A two-helix minibinder against heat shock protein 15

The starting design is a 66-residue minibinder whose two helices, joined by a loop, lie against heat shock protein 15 from Cardiobacteriaceae.

Target sequence: MSDHDSVRLDQWLWAARFYKTRALAKAAIENGQVLVNDQRAKPARTLKPGDRLHIDKHGAQIYDLIVEKSEAKRVAAPVAQTYYQETADSIARRSELQAQQRAARELVQYPERRPDKRDRRQIRAFRHGGE

Starting design: DEEELKELLMILFRLYRYLQRMERYLRRTSGDEASRRAIRMLRRMQDIVQELINDVIEELERRRAQ

A model of the two together, with the target as the first chain:
Amino acid sequence: MSDHDSVRLDQWLWAARFYKTRALAKAAIENGQVLVNDQRAKPARTLKPGDRLHIDKHGAQIYDLIVEKSEAKRVAAPVAQTYYQETADSIARRSELQAQQRAARELVQYPERRPDKRDRRQIRAFRHGGE
Amino acid sequence: DEEELKELLMILFRLYRYLQRMERYLRRTSGDEASRRAIRMLRRMQDIVQELINDVIEELERRRAQ
Repeated sequence: MSDHDSVRLDQWLWAARFYKTRALAKAAIENGQVLVNDQRAKPARTLKPGDRLHIDKHGAQIYDLIVEKSEAKRVAAPVAQTYYQETADSIARRSELQAQQRAARELVQYPERRPDKRDRRQIRAFRHGGE
Repeated sequence: DEEELKELLMILFRLYRYLQRMERYLRRTSGDEASRRAIRMLRRMQDIVQELINDVIEELERRRAQ
């Protein structure tokens, strides 16, 4: 562990695999999508272990985490996950939403069939005609 | 009926998204104590909406098991 490492926020986000490129990380920071300790930050902001990050990726992927390692090297995803500790609430909310989305897709779409157009026409005719 | 429950489910997912957008707006624009209280309320509302989504899913599953 290096006690002299000074890692820029944009580098760390890329290294930890939250963004595919450093330029994307920088744009996200500049758009206010990333907070350090509940405050907006510049891409050059240095991170240290214990800093709290709030990362709001578009599409409702929100991460609340604590920095564990201030590393600048982009590594494979399992190793990158050691760079931080996501809060239990953040994990639970994302996991629950994913499970709900999976279940909803199955329930809205019948396995081999969708409701046929005849059923929908009967409903429409009832509403329009009161027949 | 089942179609109305499916429509409700879609509405609840949209509501969850709007609550997230509102939370994001407040986190971006303010750091005062009133804003922090509003953010906590918005997160509670998100939890309630997730519970409602689960309730609708369970009811739809119950009806398919009959």

Both binder helices rest on a helical stretch of the target running from D89 to L107. The first presents L9, F13 and Y16, while the second runs from salt bridges at R43 and D47 to a cluster around the target's L107. Nearer the loop, binder residues R24 and R27 reach the target's strands. All structures and changes in binding described here are computed, and none is confirmed by measurement. Each variant is made by mutating the template, meaning the best binder design so far.

The first variant is Q50L/R64K. Q50 lies against the target's E96 and has a backbone hydrogen bond with its Q100, while R64 rests on its L107. It would seem that the pair leaves predicted affinity far lower. No reliable bound arrangement emerges, and neither mutation can be singled out.

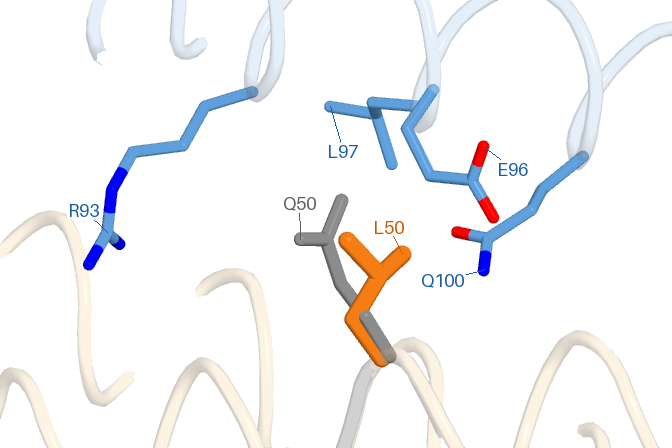
Q50L laid onto the template's pose near target R93, E96, L97 and Q100, with the old side chain gray, the new one orange and target residues blue. In every panel, a dashed line is a polar contact in that particular model; the discussion ignores those that don't recur across predictions.

R43L/Q50L joins the same leucine to a mutation of R43, which forms salt bridges with the target's D64 and D89 and lies against its R93. Predicted target engagement is greatly reduced, with no dependable placement of the binder. Leucine cannot form those salt bridges, which may contribute, although its effect is not separated from that of Q50L.

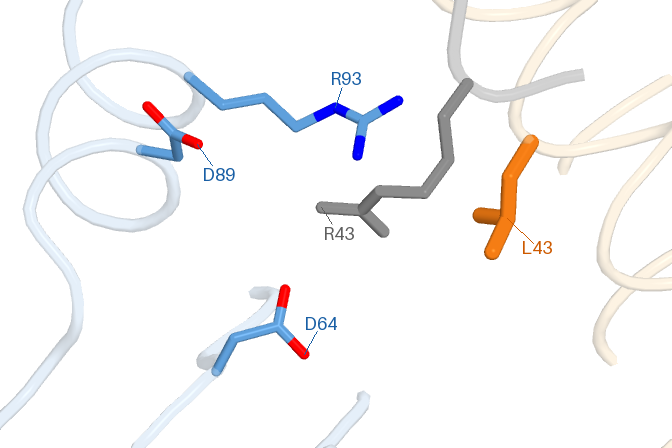
R43L with target residues D64, D89 and R93.

G31P/E61R alters a loop glycine with no lasting target contact and a glutamate that rests on the target's L107. The pair is predicted to favor complex formation and becomes the template. P31 remains clear of the target, and R61 still lies on L107. Proline may stiffen the loop, and arginine's long aliphatic stem may suit a leucine neighbor, but this comparison cannot divide the credit.

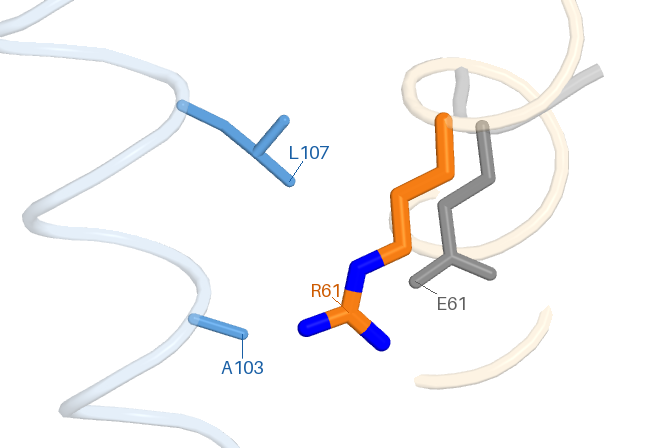
E61R with target residues A103 and L107.

F13T replaces a ring that sits among the target's L97, Q100, Q101 and A104. This variant is predicted to be a far weaker binder than the template. Threonine only grazes A104, and the binder shifts. Its Q50 and N54 settle against target Q100, but R43 loses its salt bridge to target D64 and R61 leaves target L107. A small polar side chain probably cannot cover the surface that phenylalanine spans.

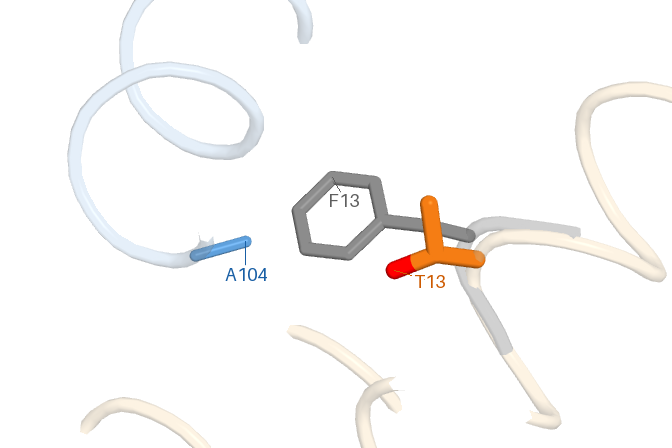
F13T beside target A104, with the old binder laid onto the new pose.

R27Y changes an arginine that lies against the target's L35 and H54 and hydrogen-bonds to the histidine. Modelled affinity appears lower. Tyrosine keeps none of these contacts and merely brushes target D38, suggesting that a rigid ring cannot follow the flexible arginine's path to the strands.

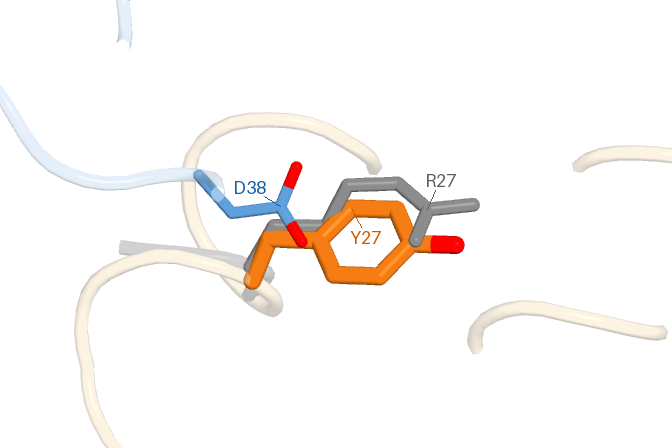
R27Y beside target D38, with the old binder laid onto the new pose.

R27Q/I53H changes the same arginine together with I53, which leans on the target's Q100. Computed engagement falls sharply, and no trustworthy complex is obtained. Shorter reach at 27 and a polar ring at a nonpolar packing position are both plausible causes.

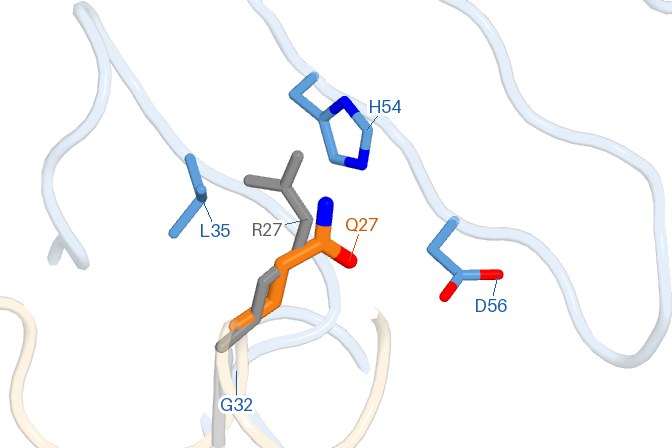
R27Q laid onto the template's pose near target G32, L35, H54 and D56.

R61E/R64K restores the original glutamate at 61 and puts lysine at 64. Both arginines touch the target's L107, and R64 also hydrogen-bonds to its backbone. The pair is expected to strongly disfavor complex formation. The binder finds no well-defined position, perhaps because two neighbors of L107 change at once.

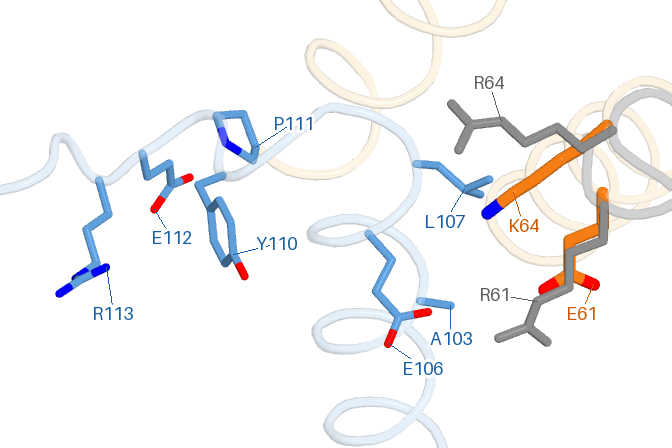
R61E/R64K with target residues including A103, E106 and L107.

L60H/R64G also changes two residues that lie on the target's L107. The variant is a weaker binder by prediction. H60 still meets L107, but G64 makes no lasting contact, and binder Q50 takes over from I57 against target Q100. Glycine's lack of a side chain and low helix propensity may matter, as may histidine's polarity.

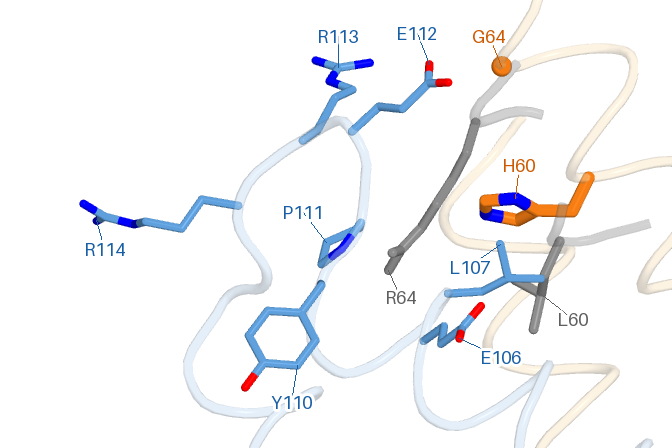
L60H/R64G with target residues including E106, L107 and Y110.

R64K is next made alone, replacing the arginine that touches target L107 and bonds to its backbone. It would seem to leave predicted affinity higher, and it is carried forward. The binder shifts and K64 only skims target E106 and L107, so the contacts do not explain the gain. This variant differs from R61E/R64K only at 61, however, which shows that arginine is much preferred to glutamate there when lysine occupies 64.

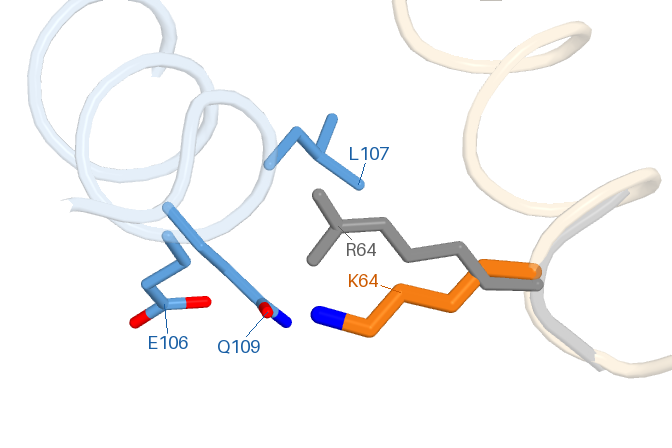
R64K near target E106, L107 and Q109, with the old binder laid onto the new pose.

Q50L is now made alone. In this template, Q50 hydrogen-bonds to the backbone of the target's R93 as well as contacting its E96 and Q100. Predicted engagement is much reduced. L50 retains only the backbone hydrogen bond with Q100, so in this setting leucine seems to give up glutamine's other contacts without compensation.

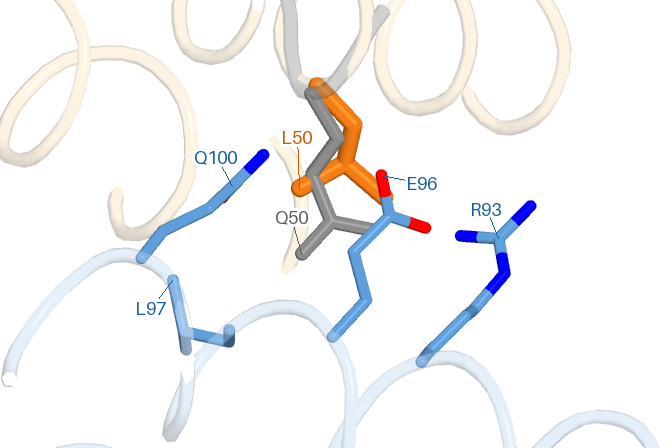
Q50L with target residues R93, E96, L97 and Q100.

R24S/N54Q changes an arginine that forms a salt bridge with the target's D56 and an asparagine that hydrogen-bonds to its E96 and Q100. The pair likely leaves modelled complex formation about the same, and the template is kept. S24 hydrogen-bonds to D56, and Q54 keeps the bond to Q100. Binder R17 now forms a salt bridge with D56, and R28 meets target R40, which may offset the losses.

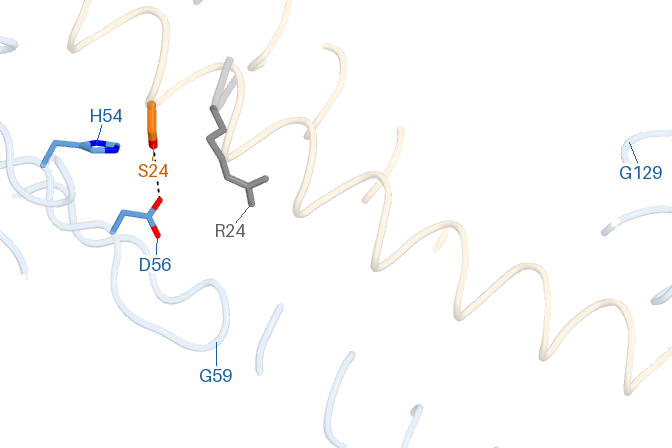
R24S with target residues H54, D56, G59 and G129.

E33P changes a loop residue with no persistent target contact. As a variant of the template, it is predicted to bind more weakly. Proline makes no lasting contact either, yet the binder shifts. Its restricted backbone may alter how the loop positions the helices.

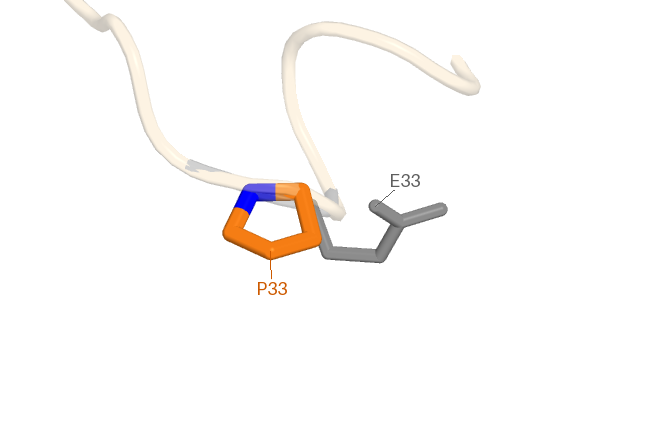
E33P, with the old binder laid onto the new pose and no target residue near enough to draw.

E58D shortens a side chain in the second helix that has no regular contact with the target. Computed affinity appears lower. D58 also stays off the target, so the contacts offer no explanation, although aspartate's poorer helix propensity is a possibility.

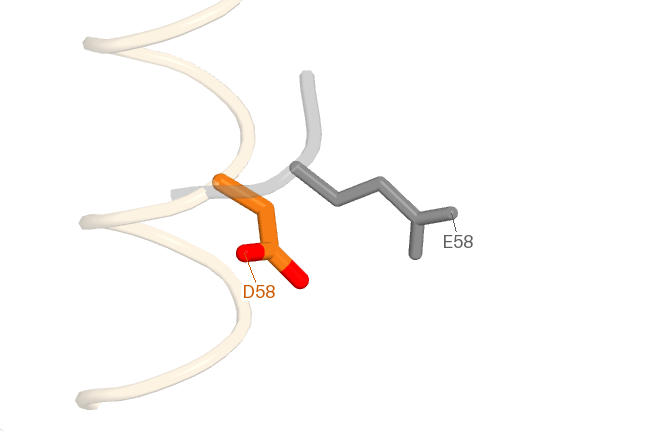
E58D, with no target residue near enough to draw.

Q50L/N54Q changes two amides that both contact the target's E96 and Q100, with Q50 also bonding to the backbone of its R93. The predicted effect on engagement is a large reduction. L50 now leans on target L97, and both positions keep their bonds to Q100, but neither meets E96 and the bond from 50 to R93 is gone. Since Q50L alone fares similarly in this template, N54Q need not be the cause.

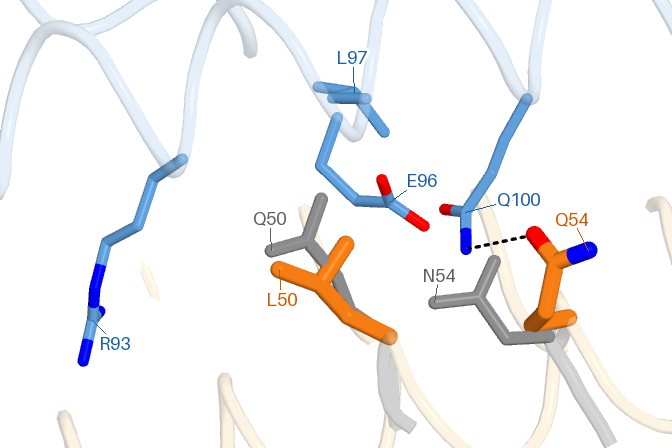
Q50L/N54Q with target residues R93, E96, L97 and Q100.

F13W/R24Q enlarges the ring lying among target L97, Q100, Q101 and A104, and replaces the arginine paired with target D56. The combination is predicted to strongly disfavor complex formation. W13 trades A104 for target F126. Q24 hydrogen-bonds to target H54 and touches D56 and I62 without a salt bridge, while binder Q50 loses its bond to the backbone of target R93. Because the earlier variant lacking R24 holds level, an oversized ring is the likelier cause, though it is not isolated.

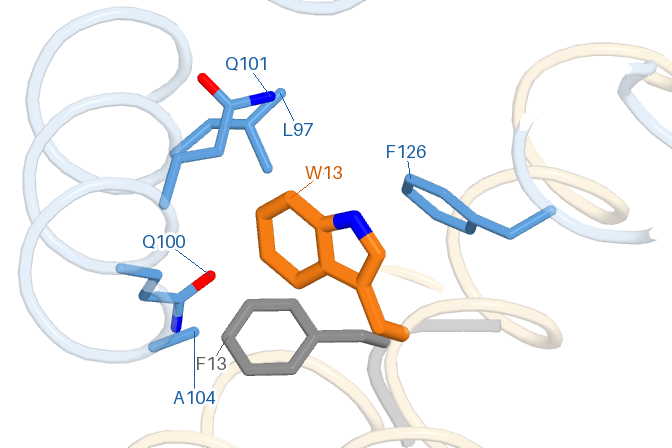
F13W with target residues L97, Q100, Q101, A104 and F126.

E33G/Q50L changes the loop glutamate, which stays off the target, and the glutamine that contacts target R93, E96 and Q100. This variant is predicted to be a stronger binder and becomes the template. The binder shifts, with L50 lying against E96 and keeping the backbone bond with Q100. Binder R17 gains a salt bridge to target D56 and contact with its A60, Q20 bonds to the A60 backbone, and R27 leaves target L35 and H54. Since Q50L alone does far worse on the same template, E33G makes the difference, perhaps by freeing the loop to reach an arrangement that accommodates leucine. Whether E33G helps without L50 is untested.

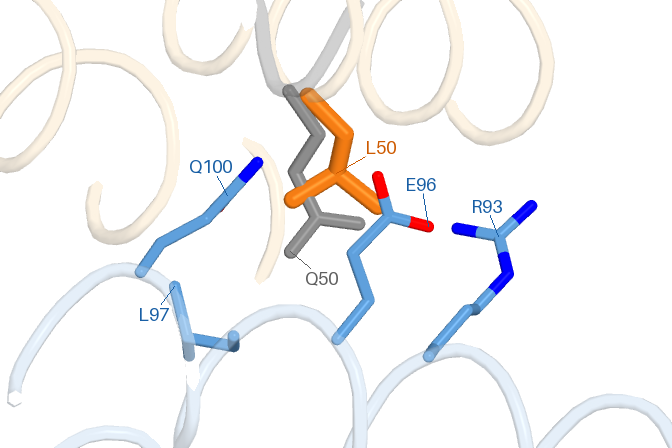
Q50L with target residues R93, E96, L97 and Q100.

L9W replaces a leucine that rests on the target's A104. It would seem to leave predicted affinity far lower. No credible bound position is found, possibly because the indole is too bulky where the helices approach closely.

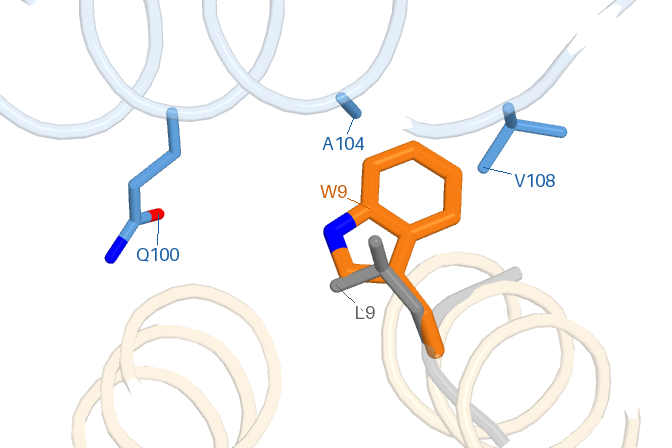
L9W laid onto the template's pose near target Q100, A104 and V108.

R14G removes a side chain in the first helix that has no sustained target contact. Modelled engagement drops steeply. The binder shifts, and R27 returns to target L35 and H54, while R17 and Q20 lose their recently gained contacts with target D56 and A60. Glycine in mid-helix may destabilize the scaffold that presents these residues.

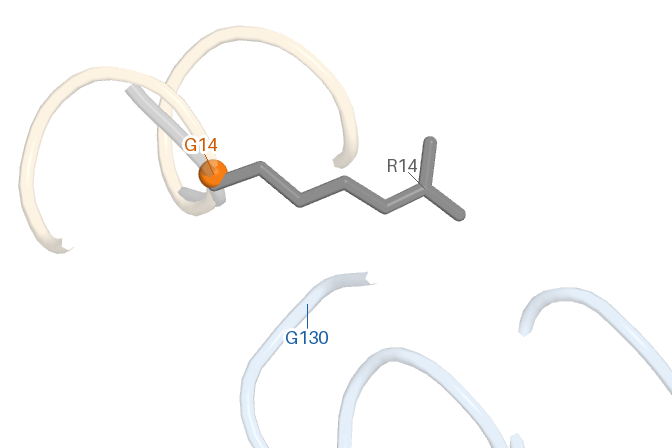
R14G near target G130, with the old binder laid onto the new pose.

Y16W/D47N changes a tyrosine lying on the target's L97 and an aspartate that forms a salt bridge with its R93. The pair is expected to disfavor complex formation heavily, and it yields no reliable complex. Crowding at 16, the lost charge at 47, or both could be responsible.

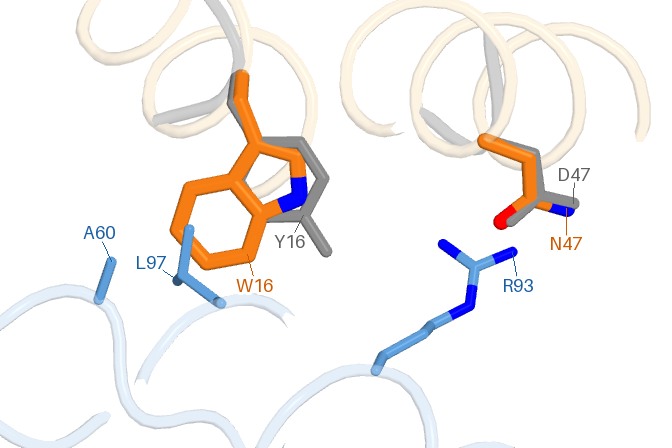
Y16W/D47N laid onto the template's pose near target A60, R93 and L97.

The best design overall therefore carries G31P/E33G/Q50L/E61R/R64K. It is predicted to bind far better than the starting design, and its interface is modelled with confidence.

Final design: DEEELKELLMILFRLYRYLQRMERYLRRTSPDGASRRAIRMLRRMQDIVLELINDVIEELRRRKAQ

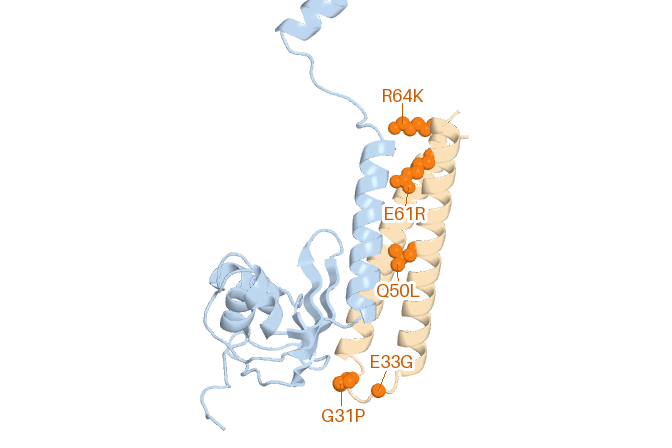
The whole final complex, with the target pale blue, the binder pale orange and the side chains that differ from the start as orange spheres.

The predictions favor a binder that covers the target's helical face with nonpolar side chains of well-matched size. Binder F13 spans target L97, Q100, Q101 and A104, flanked by L9 and Y16, while I53 lies on Q100. Binder I57, L60 and R61 surround target L107, and the preferred combination at this end is arginine at 61 with lysine at 64.

Around that core, the favored design places complementary polar groups. Binder R43 pairs with target D89, D47 with target R93, R17 and R24 with target D56, and R27 with target D38. Binder N54 hydrogen-bonds to target E96 and Q100, and Q20 to the backbone of target A60. Residues away from the interface matter too, since leucine at 50 is favored only alongside glycine at 33 in the loop.

The predictions argue against threonine at 13, tryptophan at 9, tyrosine at 27 and proline at 33, and against the poor helix formers glycine at 14 and aspartate at 58. With less certainty, because the mutations come in pairs, they also discourage larger rings at 13 and 16, histidine at 53 and 60, and removing the charges at 43 and 47.